# Side-chain swaps in a nanobody against UPF0180 protein BA_1413

The target is the UPF0180 protein BA_1413/GBAA_1413/BAS1304.

Target sequence: MRIKARIGVENSLTDVQQALKQQGHEVVTLNSEQDAQGCDCCVVTGQDSNMMGIADASIKGSVITAHGLTTDDICQQVESRT

Starting nanobody, numbered sequentially along the chain: QVQLVESGGGLVQAGGSLRLSCAASESFSSIYMMGWFRQAPGPEREFVATITLSNGKTYYRNSVKGRFTISRDNAKNTVYLQMNNMKPEDTAVYYCAALRYDSSYPNVAELYWGQGTQVTVSS

This is the structural model for those sequences.
Amino acid sequence: MRIKARIGVENSLTDVQQALKQQGHEVVTLNSEQDAQGCDCCVVTGQDSNMMGIADASIKGSVITAHGLTTDDICQQVESRT
Amino acid sequence: QVQLVESGGGLVQAGGSLRLSCAASESFSSIYMMGWFRQAPGPEREFVATITLSNGKTYYRNSVKGRFTISRDNAKNTVYLQMNNMKPEDTAVYYCAALRYDSSYPNVAELYWGQGTQVTVSS
């Protein structure tokens, strides 16, 4: 059984949110940088002005950018980093 | 690992202007986004301005729009913050920040900080 991780995901990435929930992760919708607090990693589009604030609030100080990635690619990146 | 070196801080009177510089130790091709944050005594560090290095798109904190401008010089690996019509509430330590692409995972960007430069606006 895989250990559940806390993953922040931008609101617009609904397919990513659904896929990560199906994998057993706790998904937090990112509406502000404060929502990234306590998240093991954060997935962003790169269009959000708060992207650096999201990285700063996250546990690892980093973000996964969704540009050019499929939902499956993003889920694999999340798994490799949690 | 990228090093960020701020300069241009100092003392300025209200209504005055100051220009901050932040030189990155790497080419902008390895950096997704750079920006400026500031911290006054007590409150948490707050967002000021960012620029996405691939397309030049900028974002500003509402309280600085129209007064502050972020820009870049790709040849010098440097971003600037031009601060006009400065107010006492702009007094803070200003930090340069960068989201640098991970060398192994290009869709991963990691946050790096400069050491900060003091800006003081007297009334």

Every structure and binding outcome described here is a computational prediction, not a measurement.

## Tyrosine in place of Val108

With tyrosine in place of Val108 in the binder's CDR3, the modelled interface improves. Valine rests against the target's Arg81. Tyrosine keeps that contact and also reaches the target's Ser62, packing against it and forming a hydrogen bond. A broad ring with a polar tip probably suits this polar patch better than a short aliphatic group does. Elsewhere, binder Tyr32 trades a hydrogen bond to the backbone of target Gly46 for contact with target Thr65. Tyr108 is carried forward.

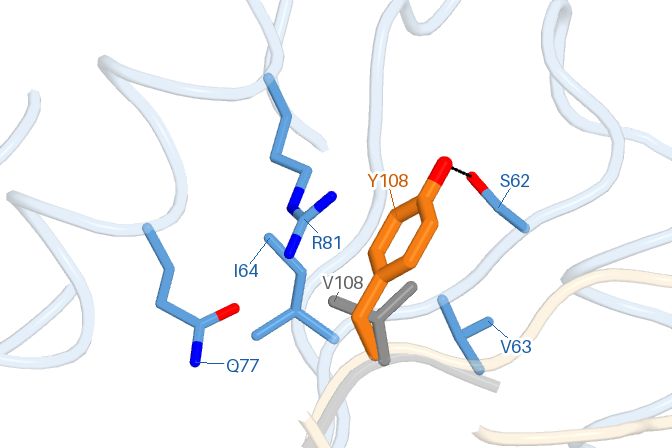
Binder Val108 (old side chain, gray) and its tyrosine replacement (new, orange), with target Ser62, Ile64 and Arg81 (blue). In every panel, a dashed line is a polar contact in that particular model; the text goes by what most predictions agree on, which may be fewer bonds.

## Aspartate in place of Glu110

Putting aspartate in place of Glu110, also in CDR3, makes a far poorer predicted binder. Glutamate lies against the target's Ser62, whereas aspartate only grazes it and neighboring Gly61. Binder Tyr32 also loses its contact with target Thr65. Since the charge is unchanged, shorter reach is a plausible cause, although these modest losses hardly explain so large a drop. Glu110 stays.

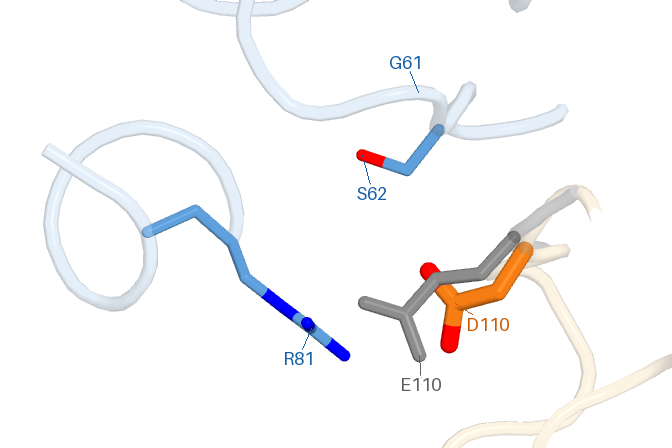
Aspartate in place of binder Glu110, with target Gly61, Ser62 and Arg81.

## Leucine in place of Ala109

Leucine in place of CDR3's Ala109 scores above the best design so far. Alanine offers a main-chain hydrogen bond to Val63, in a strand of the target. Leucine preserves it and adds packing against target Val63 and Thr65, so the gain probably comes from covering more of the strand with nonpolar surface.

Other contacts shift too. Binder Ala97 meets target Met52, binder Asp102 forms a salt bridge with target Arg81, and binder Tyr32 leaves target Thr65 to regain its bond to Gly46. Leu109 is kept alongside Tyr108.

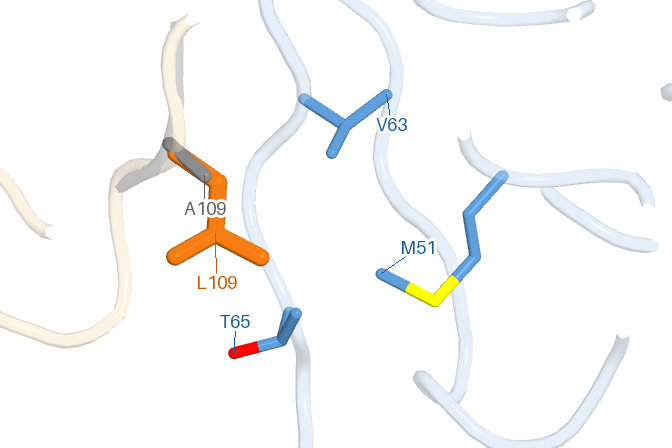
Leucine in place of binder Ala109, with target Met51, Val63 and Thr65.

## Leucine in place of Tyr59

In CDR2, leucine in place of Tyr59 leaves predicted binding about the same. Either side chain sits against Ser49 in a target loop, which suggests that this contact needs neither the aromatic ring nor its hydroxyl. The design is not adopted.

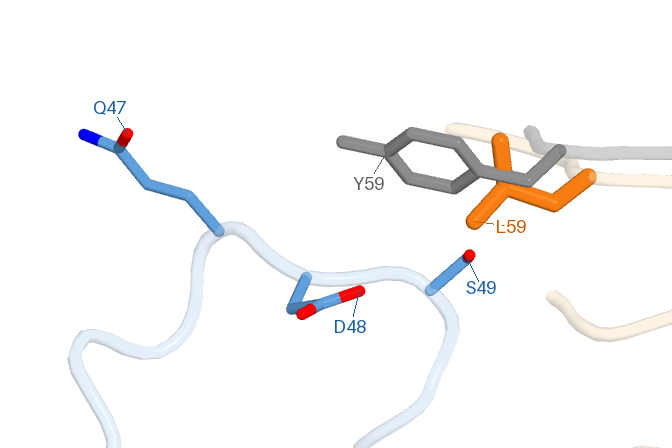
Leucine in place of binder Tyr59, near target Gln47, Asp48 and Ser49.

## Histidine in place of Tyr105

A design with histidine in place of Tyr105 in CDR3 scores about level with the best so far. Both rings touch Gln77 on a target helix, and histidine adds a hydrogen bond to it. That bond brings no evident benefit, perhaps because it merely replaces bonds to water. Tyr105 remains.

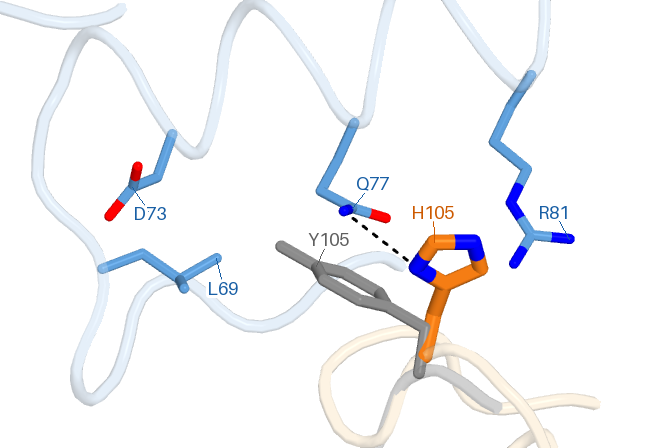
Histidine in place of binder Tyr105, with target Leu69, Asp73, Gln77 and Arg81.

## Aspartate in place of Leu111

Aspartate in place of Leu111 in CDR3 is strongly disfavored by the calculation. Leucine nestles against the target's helical Met52, Ala55 and Asp56, while its backbone bonds to that of target Gly61. The variant cannot be placed reliably on the target, so its contacts are unknown. A carboxylate here would probably sacrifice nonpolar packing and repel Asp56. Leu111 is retained.

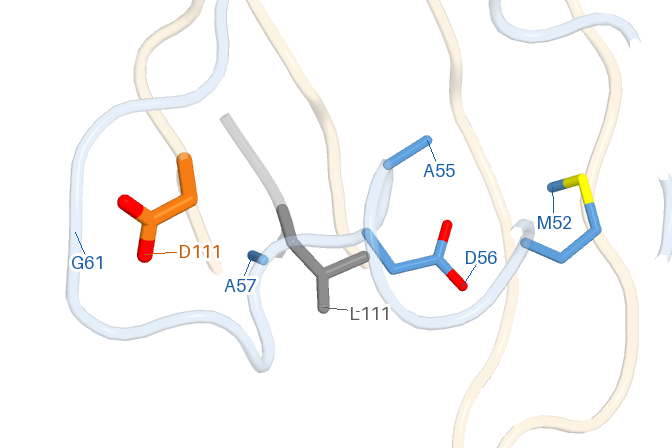
Aspartate in place of binder Leu111, with target Met52, Ala55, Asp56 and Gly61.

## Arginine in place of Tyr32, phenylalanine in place of Leu99

This design combines arginine in place of Tyr32 in CDR1 with phenylalanine in place of Leu99 in CDR3, and it scores far below the best so far. Before the swaps, Tyr32 bonds to the backbone of target Gly46 and touches target Met51, while Leu99 lies against target Met51 and Met52. Afterwards, no trustworthy binding arrangement emerges. A charge beside the methionines or an oversized ring could be responsible, but the effects cannot be separated. Both swaps are dropped.

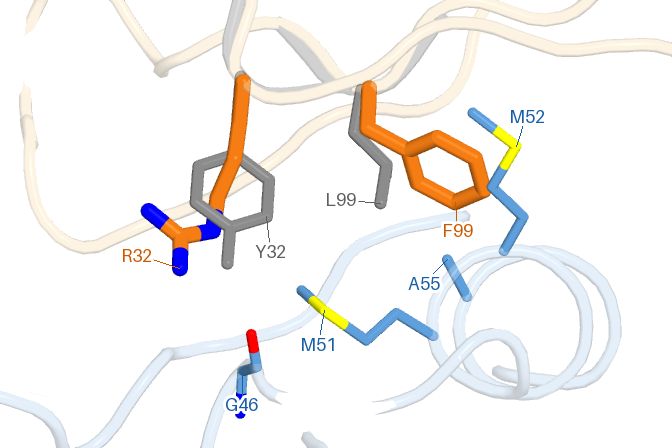
Arginine in place of binder Tyr32 and phenylalanine in place of Leu99, overlaid on the earlier design's pose, with target Gly46, Met51, Met52 and Ala55.

## Serine in place of Thr50, leucine in place of Tyr59

Two CDR2 swaps, serine in place of Thr50 and leucine in place of Tyr59, together give a better predicted binder. Threonine scarcely reaches target Met52, but the smaller serine settles against it. Leu59 contacts target Asn50, where tyrosine met Ser49.

Around them, binder Met33 gains contact with target Met51, and framework residues Phe37 and Phe47 pick up target Asp56 and Asn50, respectively. Binder Tyr32 loses its bond to target Gly46, and binder Ala97 leaves target Met52.

Removing threonine's methyl may let this face of the nanobody seat more closely. Leu59 alone was neutral, which points to the serine or to the combination, though serine is not tested alone. Both swaps are carried forward.

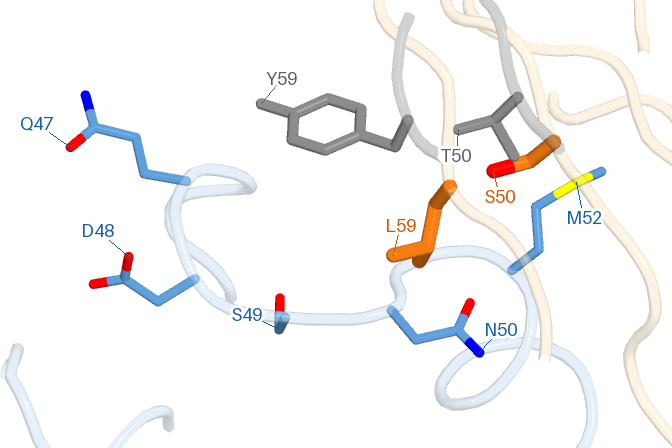
Serine in place of binder Thr50 and leucine in place of Tyr59, with target Ser49, Asn50 and Met52.

## Aspartate in place of Tyr108

The modelled interface deteriorates with aspartate in place of the binder's Tyr108. In the best design so far, the tyrosine spans target Ser62, Ile64 and Arg81 and hydrogen-bonds to Ser62. Aspartate keeps only Arg81, with which it forms a salt bridge. The charge pair apparently cannot repay the loss of contact with the strand, and Tyr108 stays.

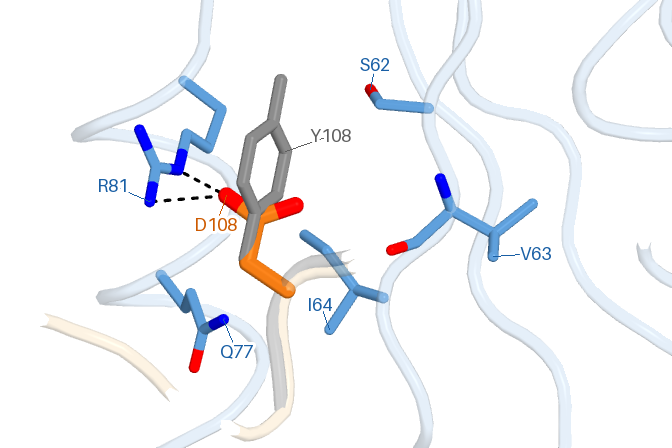
Aspartate in place of binder Tyr108, with target Ser62, Ile64 and Arg81.

## Glutamine in place of Leu99

Glutamine in place of Leu99 in CDR3 yields a much poorer predicted binder. Like leucine, it touches target Met51 and Met52, and it even adds a hydrogen bond to the Met51 backbone. However, binder Met33 loses target Met51, and binder Phe47 and Ser50 both lose target Met52. The likely reading is that a polar amide unsettles the packing around the two methionines. Leu99 is kept.

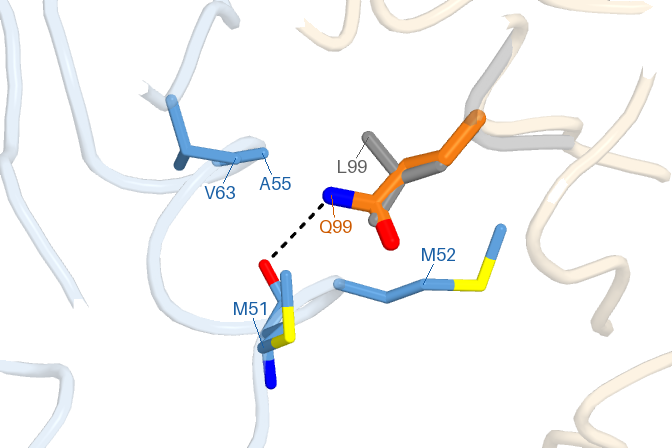
Glutamine in place of binder Leu99, with target Met51, Met52, Ala55 and Val63.

## Tyrosine in place of Asn107

The calculation disfavors tyrosine in place of Asn107 in CDR3. Asparagine's side chain hydrogen-bonds to the target's Thr65 hydroxyl and to the backbone of target Thr65 and His67. Tyrosine preserves the bonds from the binder's main chain to Thr65, along with packing against target Leu69, but the side-chain bonds disappear. A ring probably cannot reproduce the compact amide's donor and acceptor geometry. The swap is set aside.

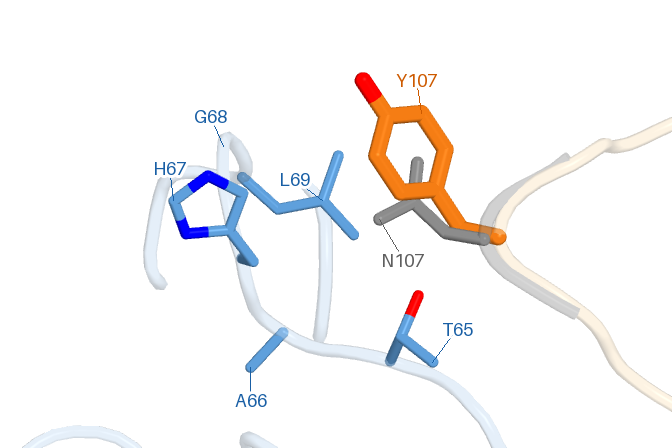
Tyrosine in place of binder Asn107, with target Thr65, His67 and Leu69.

## Isoleucine in place of Met34, phenylalanine in place of Asn107

With isoleucine in place of Met34 in CDR1 and phenylalanine in place of Asn107 in CDR3, the design scores below the best so far. Residue 34 only brushes target Met52 in either form. Phenylalanine behaves as tyrosine did, holding the main-chain bonds and target Leu69 but forfeiting the amide's bonds to target Thr65 and His67. That loss is the likelier cause, though the pair does not isolate it. A new bond from binder Lys57 to the backbone of target Gln47 does not rescue the design, and neither swap is kept.

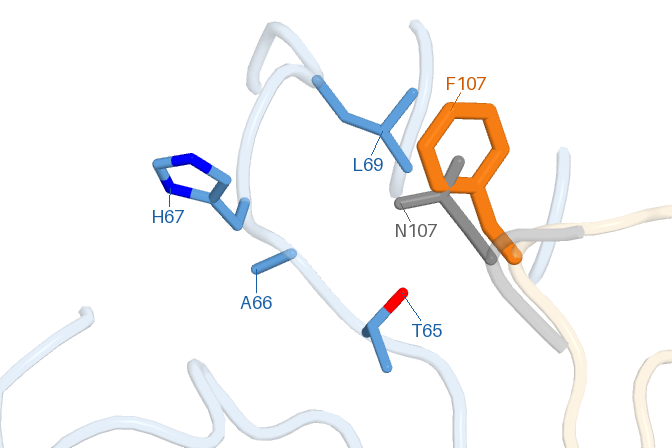
Phenylalanine in place of binder Asn107, with target Thr65, Ala66, His67 and Leu69.

## Alanine in place of Tyr105

Alanine in place of the binder's Tyr105 is neither favored nor disfavored by the calculation. The ring's packing against target Gln77 disappears, leaving only glancing contact with Gln77 and Arg81 on that helix. This suggests that the ring contributes little despite being at the interface. The best design so far is unchanged.

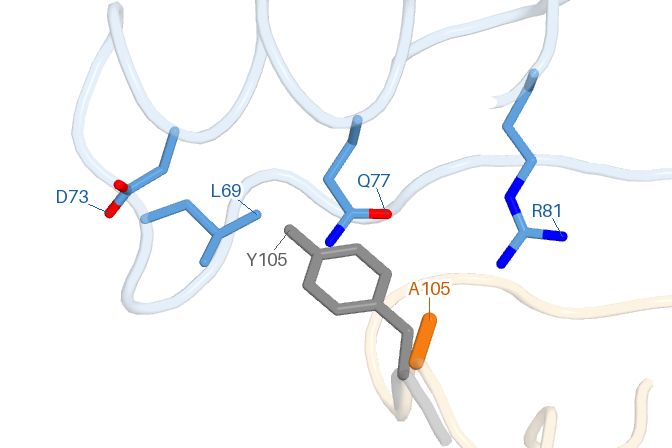
Alanine in place of binder Tyr105, with target Leu69, Asp73, Gln77 and Arg81.

## Glutamine in place of Asn107, glutamate in place of Tyr108

When CDR3 carries glutamine in place of Asn107 and glutamate in place of Tyr108, the modelled interface deteriorates. Glutamine still touches target Leu69, but of asparagine's hydrogen bonds only the backbone pairing with target Thr65 survives. One extra methylene seems enough to misplace the amide.

Glutamate keeps the contacts with target Ser62 and Arg81 and adds a salt bridge to the latter, but gives up target Ile64. Binder Met33 also loses target Met51. Either swap could contribute to the decline, and both are discarded.

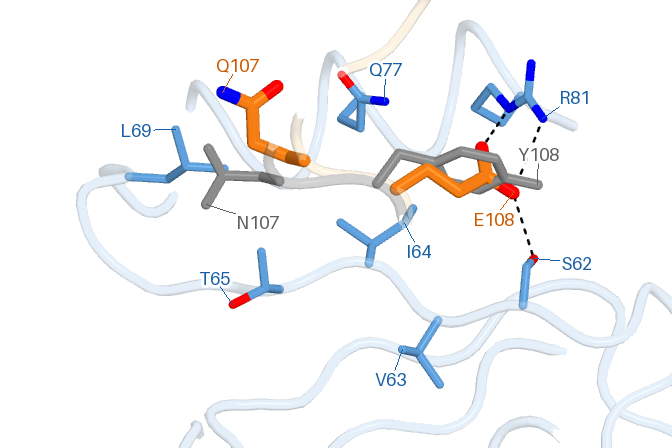
Glutamine in place of binder Asn107 and glutamate in place of Tyr108, with target Ser62, Ile64, Thr65, Leu69 and Arg81.

## Methionine in place of Tyr32

Methionine in place of Tyr32 in CDR1 makes a roughly equivalent predicted binder. It lies against target Met51 as tyrosine does, so a flexible nonpolar chain appears to serve as well as the ring. Binder Phe47 loses contact with target Met52 at no apparent cost. Tyr32 remains.

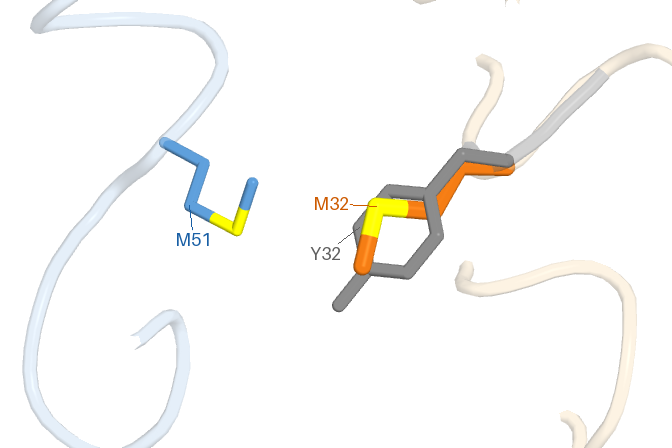
Methionine in place of binder Tyr32, beside target Met51.

## Alanine in place of Gly35, lysine in place of Tyr108

Pairing alanine in place of Gly35 in CDR1 with lysine in place of Tyr108 in CDR3 makes the modelled interface deteriorate sharply. Glycine skims target Met52, while alanine finds no consistent partner. Lysine abandons target Ser62 and Ile64 and is left against the like-charged Arg81. Binder Phe47 and Leu59 also lose target Asn50, and binder Ser50 loses target Met52. Charge repulsion, the missing ring and crowding by the new methyl are all plausible causes. Neither swap is adopted.

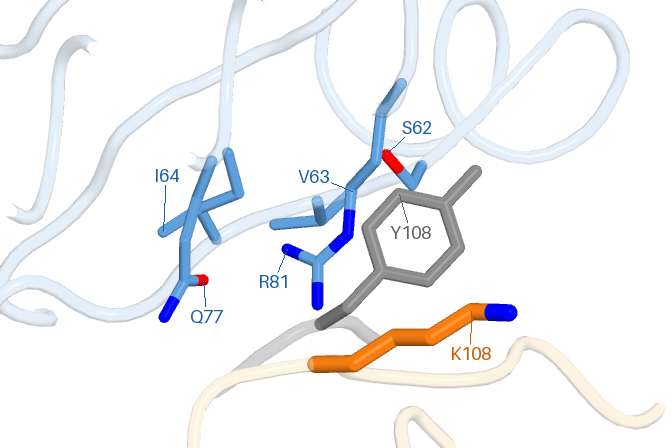
Lysine in place of binder Tyr108, with target Ser62, Ile64 and Arg81.

## Glycine in place of Met34

Predicted binding holds about steady with glycine in place of Met34 in CDR1. Both residues make only marginal contact with target Met52, so the side chain probably has little direct role at the interface. Binder Ala97 and Leu111 gain contact with Met52 without a net benefit. Met34 stays.

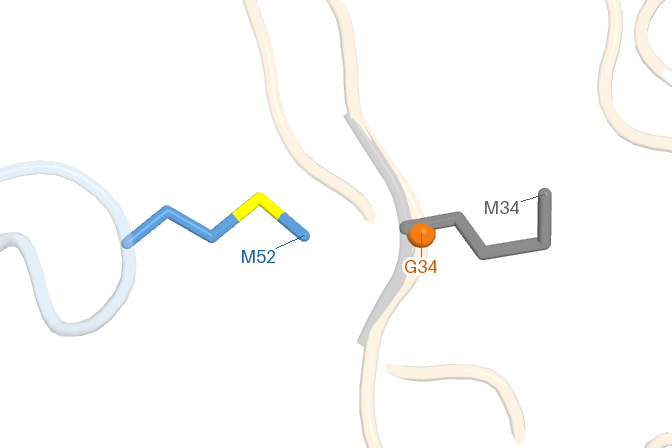
Glycine in place of binder Met34, near target Met52.

## Histidine in place of Tyr105, alongside Ser50 and Leu59

Histidine in place of Tyr105, now in a binder carrying the two CDR2 swaps, again scores about even with the best design so far. It retains tyrosine's packing against target Gln77 and this time hydrogen-bonds to target Arg81. With either partner, the extra bond seems to add little, and the swap is not kept.

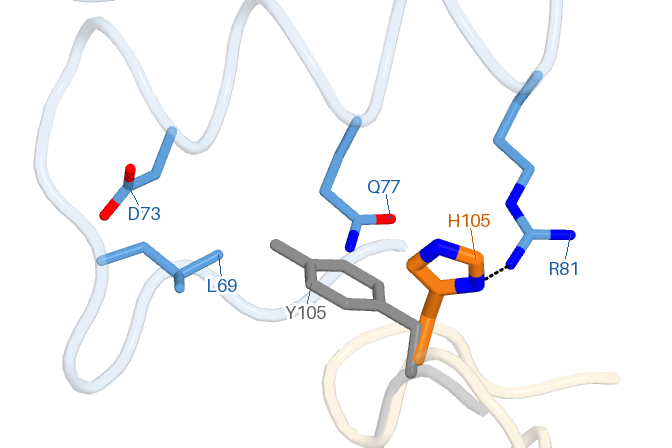
Histidine in place of binder Tyr105, near target Asp73, Gln77 and Arg81.

## Tyrosine in place of Leu99, glutamate in place of Tyr108

Tyrosine in place of Leu99 together with glutamate in place of Tyr108, both in CDR3, is heavily disfavored by the calculation. Leu99 covers target Met51 and Met52, and Tyr108 spans target Ser62, Ile64 and Arg81. The variant's position on the target is too uncertain for new contacts to be read. As with phenylalanine, a ring at 99 may be too bulky, but both were tested alongside another swap. The design is dropped.

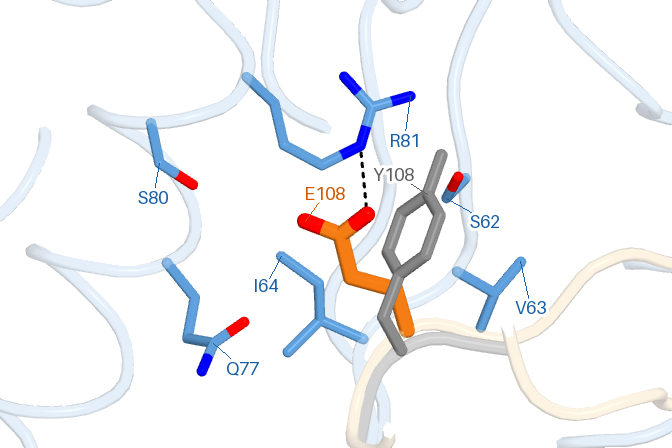
Glutamate in place of binder Tyr108, with target Ser62, Ile64 and Arg81.

## The resulting design and what the target wants

The best design overall has serine in place of Thr50, leucine in place of Tyr59, tyrosine in place of Val108 and leucine in place of Ala109. It is a far better predicted binder than the starting nanobody, and its interface is modelled with confidence.

Final sequence: QVQLVESGGGLVQAGGSLRLSCAASESFSSIYMMGWFRQAPGPEREFVASITLSNGKTLYRNSVKGRFTISRDNAKNTVYLQMNNMKPEDTAVYYCAALRYDSSYPNYLELYWGQGTQVTVSS

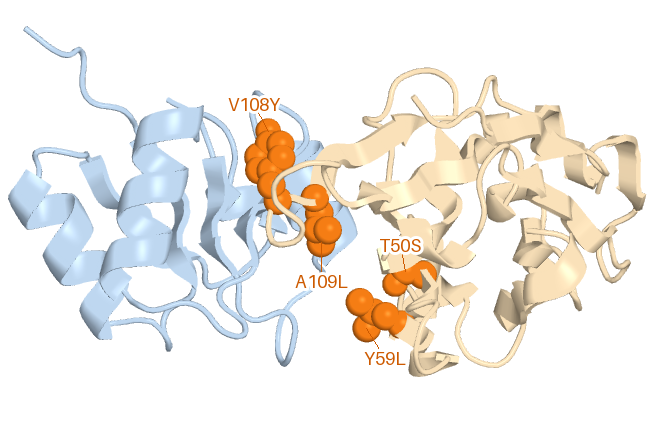
The final complex, with the target pale blue, the binder pale orange and side chains that differ from the start as orange spheres.

The predictions favor a CDR3 that runs along the target's strand, with the backbones of binder residues 107, 109 and 111 bonded to target Thr65, Val63 and Gly61. Along this stretch they prefer asparagine at 107 for its hydrogen bonds, tyrosine at 108 to span target Ser62, Ile64 and Arg81, leucine over alanine at 109, and glutamate over aspartate at 110.

They also favor largely nonpolar cover for the target's helical segment from Met51 to Asp56. Binder Leu99 and Leu111 supply it with Met33, Phe37, Phe47 and Trp113, while binder Arg45 pairs with the charge of target Asp56. In CDR2, a small serine at 50 is favored in combination with leucine at 59. Binder positions 32, 34 and 105 tolerate the single swaps tried but gain nothing from them.

The calculations argue against polar replacements for Leu99 or Leu111, larger side chains at 107, charged ones at 108 and, less certainly, rings at 99. In these models, a new hydrogen bond or salt bridge does not make up for lost packing around the target's methionines or along its strand.